Researcher: The target is an FHA domain-containing protein from Halobacteriovorax, possibly just one domain of it. Our binder is a nanobody, numbered sequentially along its chain.

Target sequence: MIILDVLESHNPFLLGPHKNYGNMISIGKAKRHNISDSNLEVFNLNVANDKLYIENKKKNVFYKINGKKISGKKSLSIGDQFSYLDFHFKVVDFQYSHIDPITDTESLYSKRIEECPELESIFSHIEQEFIHLERIKYNEE

Starting nanobody: QVQLQESGGGLVQAGGSLRLSCAASGSIGIFDGMGWYRQAPGKQREFVAISWIPDPTYAGSVKGRFTISRDNAKNTVYLQMNSLEPEDTAVYYCNVELAGRWYWGQGTQVTVSA

Predicted starting complex, target first:
């Protein structure tokens, strides 16, 4: 689980916290990246051995960690800031995840509907907004 | 069009408590993240707390003193602030995540006197 805070960005919709439940969060140009903008280079953040690492593998790509110019791979701690161009990020939290892959989405969907039948109508509404809660248990009280 | 209405700010003495509320409207969906940030004069905006399912996340400076909660039926997020200190003085902003986008409120002032 990794949580980054986007402190500054020319794209105002990116401002705020970004979470990935796995052990990696990707930053880059493509829509497949967890944080995506056409002005970003590829940065991968990975949790290994209870440490967070940031890496860019491209030659001649520089970024800053706490104001210091860096290239390649470095470790980060909670509260550290890193930046590239006009994008500024802060490490909010991270933890190594032992979560097994979910291999039966239909079973997870059915279990959520049994626990809370009202979710069926909510999920129908979410489909138009491209919001899907299949991986997250929803406890409605 | 997500509209956010914050309330519950004000002046309180150190050691006191406040409860902030933020009601979100203009959405046909369920918000994934709902949270609170704060900004003191002349300082960078900082993360306070966020409610994601299953568990909330807190900034280290507020753990044990602040509690975030949400009422999904009302699309409302709350911040219970206990044991307030003068360093907690700031404008508190709520924010919500819908369809991969973050939306921000206008802020409510919290002032903690010594």
């Amino acid at each position: 689980m990794i949580i980054l805070d986007v402190l500054e960005s020319h794209n105002p919709f990116l401002l705020g916290p970004h979470k990935n439940y796995g052990n990696m969060i990707s930053i880059g140009k493509a829509k497949r990246h967890n944080i995506s903008d056409s002005n970003l280079e590829v940065f991968n953040l990975n949790v290994a051995n209870d440490k967070l690492y940031i890496e860019n593998k491209k030659k001649n790509v520089f970024y800053k960690i706490n104001g210091k110019k860096i290239s390649g791979k470095k470790s980060l701690s909670i509260g550290d800031q890193f930046s590239y161009l006009d994008f500024h990020f802060k490490v909010v939290d991270f933890q190594y995840s032992h979560i097994d892959p979910i291999t039966d989405t239909e079973s997870l969907y059915s279990k959520r509907i049994e626990e809370c039948p009202e979710l069926e109508s909510i999920f129908s509404h979410i489909e138009q907004e491209f919001i899907h809660l299949e991986r997250i248990k929803y406890n409605e009280e | 069009q997500v509209q956010l209405q914050e309330s519950g700010g004000g002046l309180v003495q150190a050691g006191g408590s406040l409860r902030l509320s933020c009601a979100a409207s203009g959405s046909i969906g369920i918000f994934d993240g709902m949270g609170w940030y704060r900004q003191a004069p002349g300082k960078q905006r900082e993360f306070v707390a966020i409610s994601w399912i299953p568990d909330p996340t807190y900034a280290g400076s507020v753990k044990g003193r602040f509690t975030i909660s949400r009422d999904n039926a009302k699309n409302t997020v709350y911040l219970q602030m206990n044991s307030l200190e003068p360093e907690d003085t700031a404008v508190y902003y709520c924010n919500v995540e819908l369809a991969g986008r973050w939306y921000w409120g206008q802020g409510t002032q919290v002032t903690v006197s010594a």

Where is the site?

Modeller: Mainly near the target's N-terminus: Ile3 and Asp5 on a strand, Phe13 in a helix, then the stretch from Leu15 to Tyr21. Nothing here is measured in a lab; the structures and outcomes all come from computation. Each round is compared with the template, the best design so far.

Researcher: Summarise what I28Y with Y103Q does to binding.

Modeller: Predicted binding is reduced, so the template stays. The binder's Ile28, in CDR1, has no stable contact, while Tyr103, in CDR3, rests against the target's Phe13. The variant cannot be placed reliably. Losing the aromatic pairing may matter, but the two changes can't be separated.

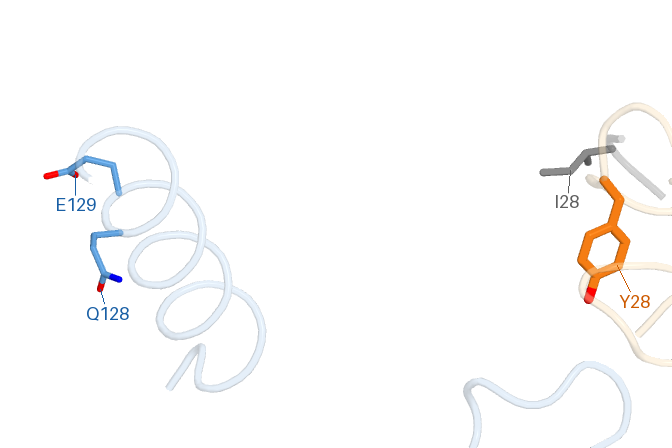
I28Y near the target's Gln128 and Glu129, with the old side chain gray, the new one orange and target residues blue. Here and below, any dashes link polar atoms that lie close in one sampled model; some don't hold up in repeat predictions, and the text doesn't count them.

Researcher: Does P54V make the binder less effective?

Modeller: No, it is predicted to be more effective, and becomes the template. Proline and valine at this CDR2 position both just graze the target's Tyr21, so that contact explains little. The pose shifts, perhaps because removing proline frees the loop's backbone.

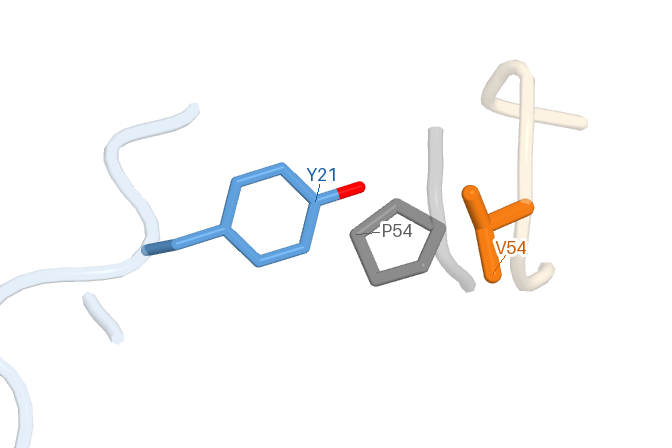
P54V beside the target's Tyr21.

Researcher: Does R101K strengthen binding?

Modeller: No, predicted binding stays about the same, and we keep arginine. The pose moves, but either CDR3 side chain lies against the target's Phe13. Both are long and positively charged, which suits an aromatic face.

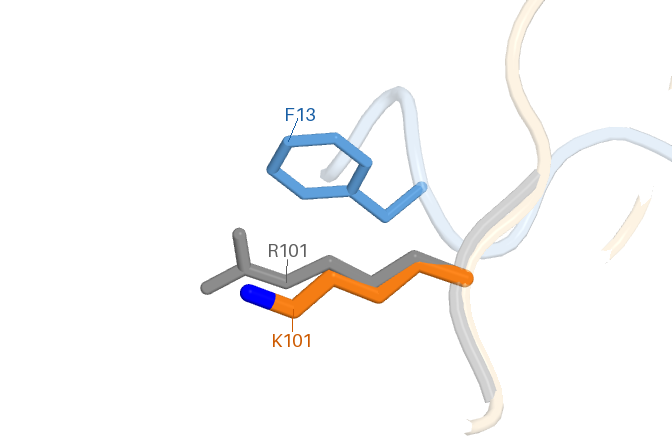
R101K at the target's Phe13, with the old binder laid onto the new pose.

Researcher: What follows from I50N with D55N?

Modeller: Greatly reduced predicted binding, and neither is kept. In the template's CDR2, Ile50 sits against the target's Pro17 and Asp55 forms a salt bridge with its Lys19. The variant has no trustworthy pose. One change makes a hydrophobic contact polar and the other removes a charge, so either could be responsible.

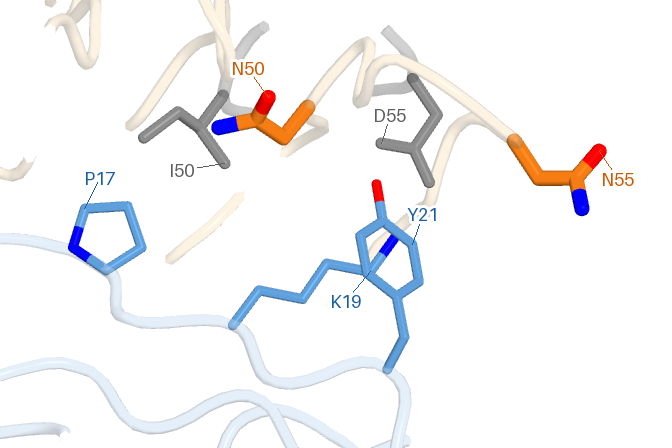
I50N and D55N with the target's Pro17, Lys19 and Tyr21.

Researcher: Is the binder less effective with Y103R?

Modeller: Yes, it is predicted to be, so tyrosine stays. Arginine still reaches the target's Phe13, but a flat aromatic ring probably fits there better than a flexible, charged chain.

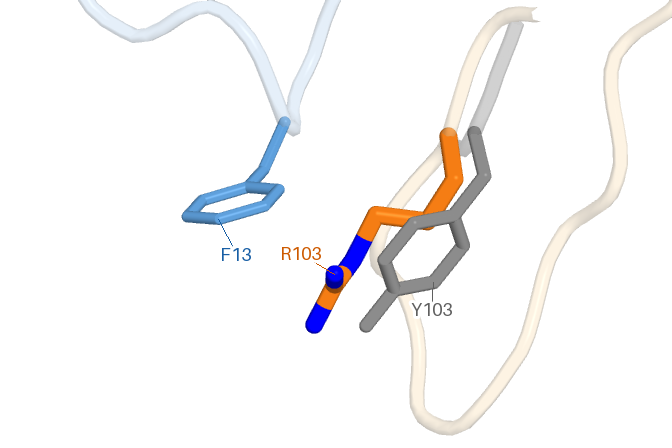
Y103R against the target's Phe13.

Researcher: Do A99M and R101I together strengthen binding?

Modeller: No, modelled binding gets much weaker, and both are dropped. In CDR3, Ala99 has no lasting contact and Arg101 leans on the target's Phe13. The variant finds no dependable placement. Branched isoleucine may replace arginine poorly, or the bulkier methionine may disturb the loop.

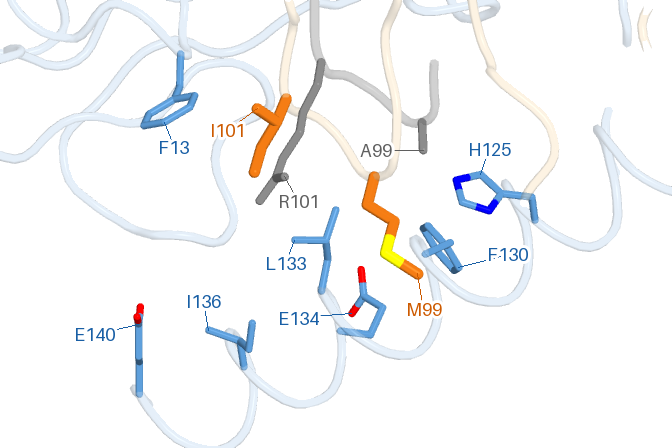
R101I and A99M, with target residues including Phe13, Phe130 and Leu133.

Researcher: Summarise the effect of N95L with W102R.

Modeller: Predicted binding falls sharply, leaving the template unchanged. Both are in CDR3. Asn95 only brushes the target's Gly16 and Pro17. Trp102 covers Leu15, Gly16 and Pro17, hydrogen-bonds to the Pro17 backbone, and pairs its own backbone with that of Phe13. The variant's pose is too uncertain to read. Arginine seems a poor substitute on that largely nonpolar surface, but this pair doesn't isolate it.

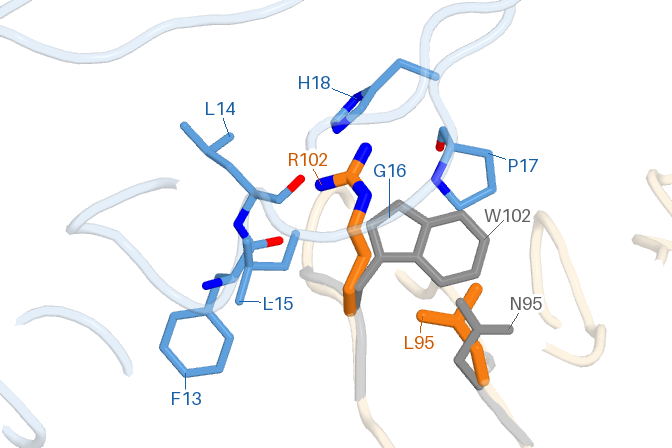
W102R and N95L along the target's Phe13 to His18, with the variant laid onto the earlier pose.

Researcher: Do P56T and E97K make it less effective?

Modeller: No, more effective in the prediction, and both enter the template. Position 56 in CDR2 makes no consistent contact with either side chain. In CDR3, Glu97 had none, whereas Lys97 lightly touches the target's His18. The binder's Val54 also now settles against the target's Tyr21. A better-seated CDR2 might contribute, though neither change can take the credit alone.

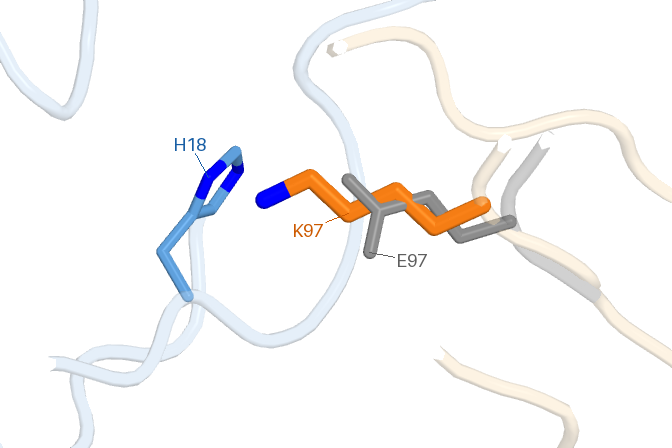
E97K near the target's His18.

Researcher: Is binding stronger with I50V and R101P?

Modeller: No, it is predicted to be far weaker, so we discard them. The pose shifts, and the shorter Val50 loses isoleucine's contact with the target's Pro17. Pro101 still meets the target's Phe13, but may constrain CDR3 unfavourably. Either could account for the drop.

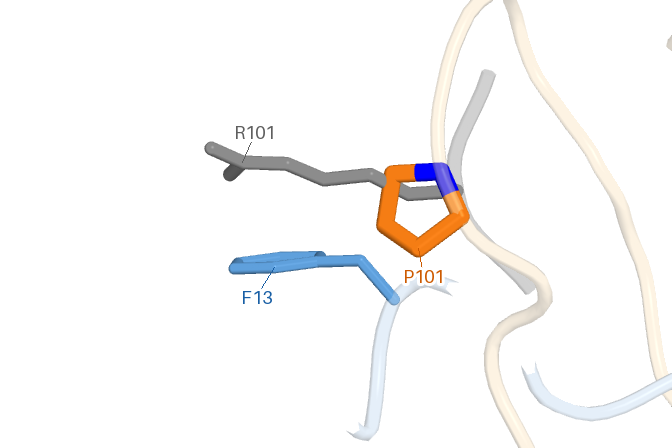
R101P at the target's Phe13, with the old binder laid onto the new pose.

Researcher: What is the consequence of D55A?

Modeller: A large loss of predicted binding, so aspartate stays. Besides its salt bridge to the target's Lys19, Asp55 now hydrogen-bonds to Tyr21 and nestles against it. Alanine can make neither polar interaction, which probably explains why no convincing pose emerges.

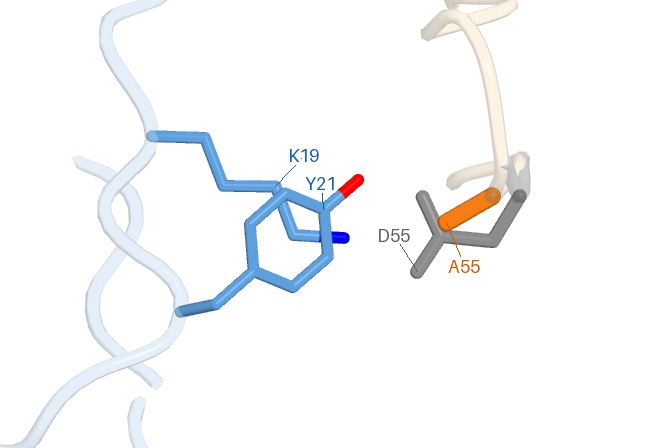
D55A by the target's Lys19 and Tyr21, with the variant laid onto the earlier pose.

Researcher: Do D32E and A99N leave the binder less effective?

Modeller: No, the pair is predicted to be more effective, and joins the template. Neither position 32 in CDR1 nor position 99 in CDR3 holds a contact with the target, before or after. The contacts don't explain this gain.

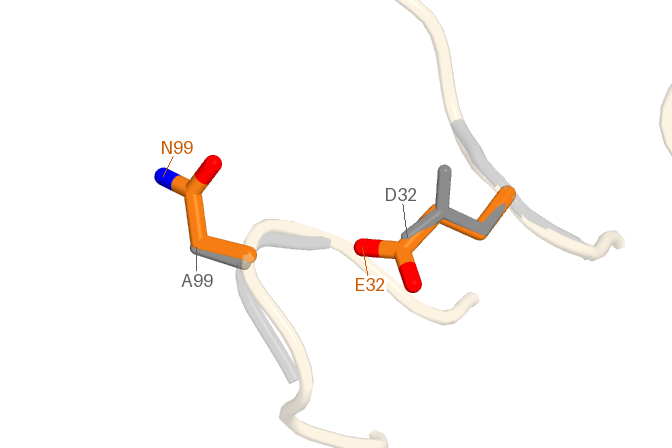
D32E and A99N, with the old binder laid onto the new pose and no target residue close enough to draw.

Researcher: Does D55M strengthen binding?

Modeller: No, computed binding is much weaker, with no reliable pose, and Asp55 remains. Methionine offers more nonpolar surface than alanine, but that apparently can't replace aspartate's charge pairing with the target's Lys19 and hydrogen bond to Tyr21.

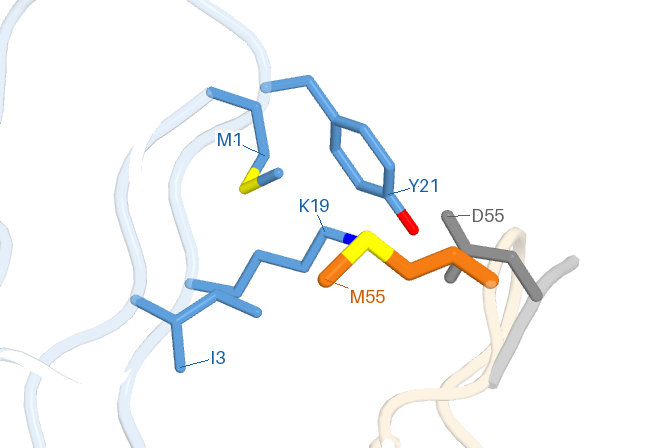
D55M among the target's Met1, Ile3, Lys19 and Tyr21, with the variant laid onto the earlier pose.

Researcher: Summarise N95L on its own.

Modeller: Predicted binding is severely reduced, so we retain asparagine. Asn95 only skims the target's Gly16 and Pro17, yet the leucine variant cannot be positioned with confidence. Such light contact hardly explains that; perhaps asparagine supports the base of CDR3. It also means the earlier drop can't be pinned on W102R.

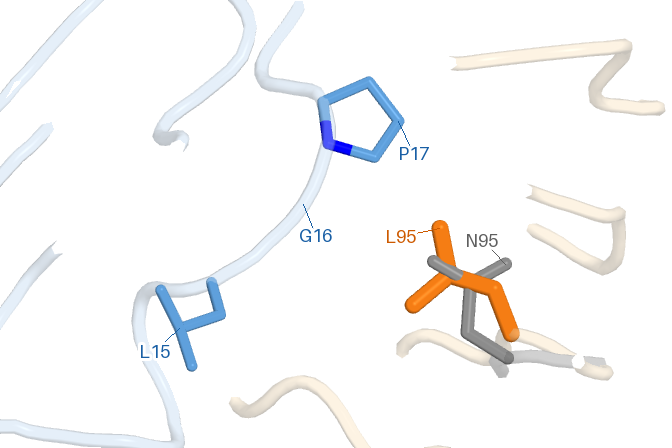
N95L near the target's Leu15, Gly16 and Pro17, with the variant laid onto the earlier pose.

Researcher: Is it less effective with D55S and N95D?

Modeller: Yes, far less in the prediction, and neither is adopted. No credible pose appears. Serine can hydrogen-bond but cannot keep the salt bridge to the target's Lys19, while Asp95 would put a charge near the target's Gly16 and Pro17. Both positions have proved sensitive alone, so either may contribute.

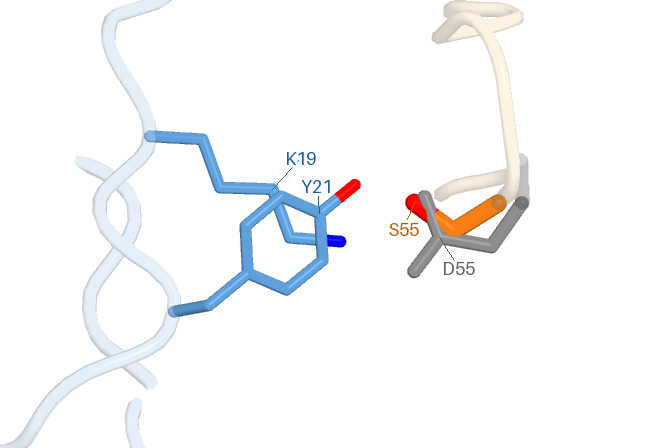
D55S by the target's Lys19 and Tyr21, with the variant laid onto the earlier pose.

Researcher: Do T57E and W102F strengthen binding?

Modeller: No, predicted binding gets much weaker, and the template stands. In CDR2, Glu57 keeps threonine's contact with the target's Ile3 and gains a salt bridge to Lys19, but approaches the like-charged Asp93. Phe102 retains the backbone bond to the target's Phe13, covers Leu15 to Pro17 and reaches His18, but lacks the ring NH for tryptophan's hydrogen bond to Pro17.

The pose shifts too: the binder's Gln44 gains a hydrogen bond to the target's Gln81, while Trp52 loses contact with His18. Repulsion or the missing bond to Pro17 could outweigh the gains.

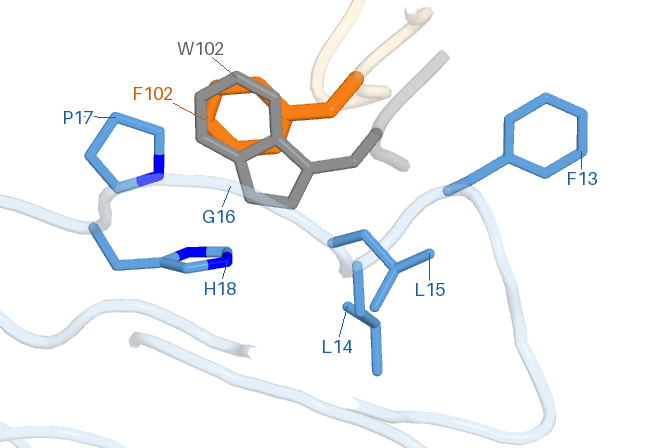
W102F along the target's Phe13 to His18.

Researcher: Which design is best overall?

Modeller: The one carrying D32E, P54V, P56T, E97K and A99N. Its predicted binding is far better than the start's, with moderate confidence in the interface.

Final nanobody: QVQLQESGGGLVQAGGSLRLSCAASGSIGIFEGMGWYRQAPGKQREFVAISWIVDTTYAGSVKGRFTISRDNAKNTVYLQMNSLEPEDTAVYYCNVKLNGRWYWGQGTQVTVSA

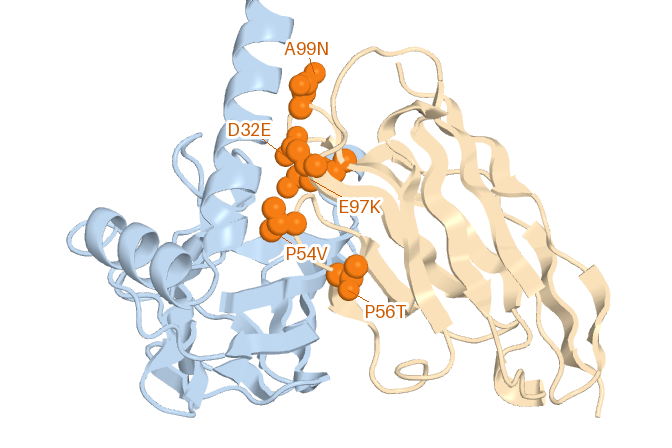
The final complex, with the target pale blue, the binder pale orange and side chains that differ from the start as orange spheres.

Researcher: What does this target want from a binder?

Modeller: The predictions favour aspartate at binder position 55, facing the target's Lys19 and Tyr21, and asparagine at 95. Against the target's Phe13, they favour tyrosine at 103 and a long cationic side chain, arginine or lysine, at 101.

Around the target's Pro17, the modelled interface rests on the binder's hydrophobic Ile50, Trp52 and Trp102, though none was changed alone. From the framework, Tyr37 hydrogen-bonds to the target's Asp5, and Arg45 and Trp104 to the backbone of Leu7 and Leu15 respectively.

Avoid uncharged residues at 55, leucine at 95 and arginine at 103, and be wary of an acid at 57, near the target's Asp93. The predicted gains come from positions with little or no initial contact, leaving the central side chains in place.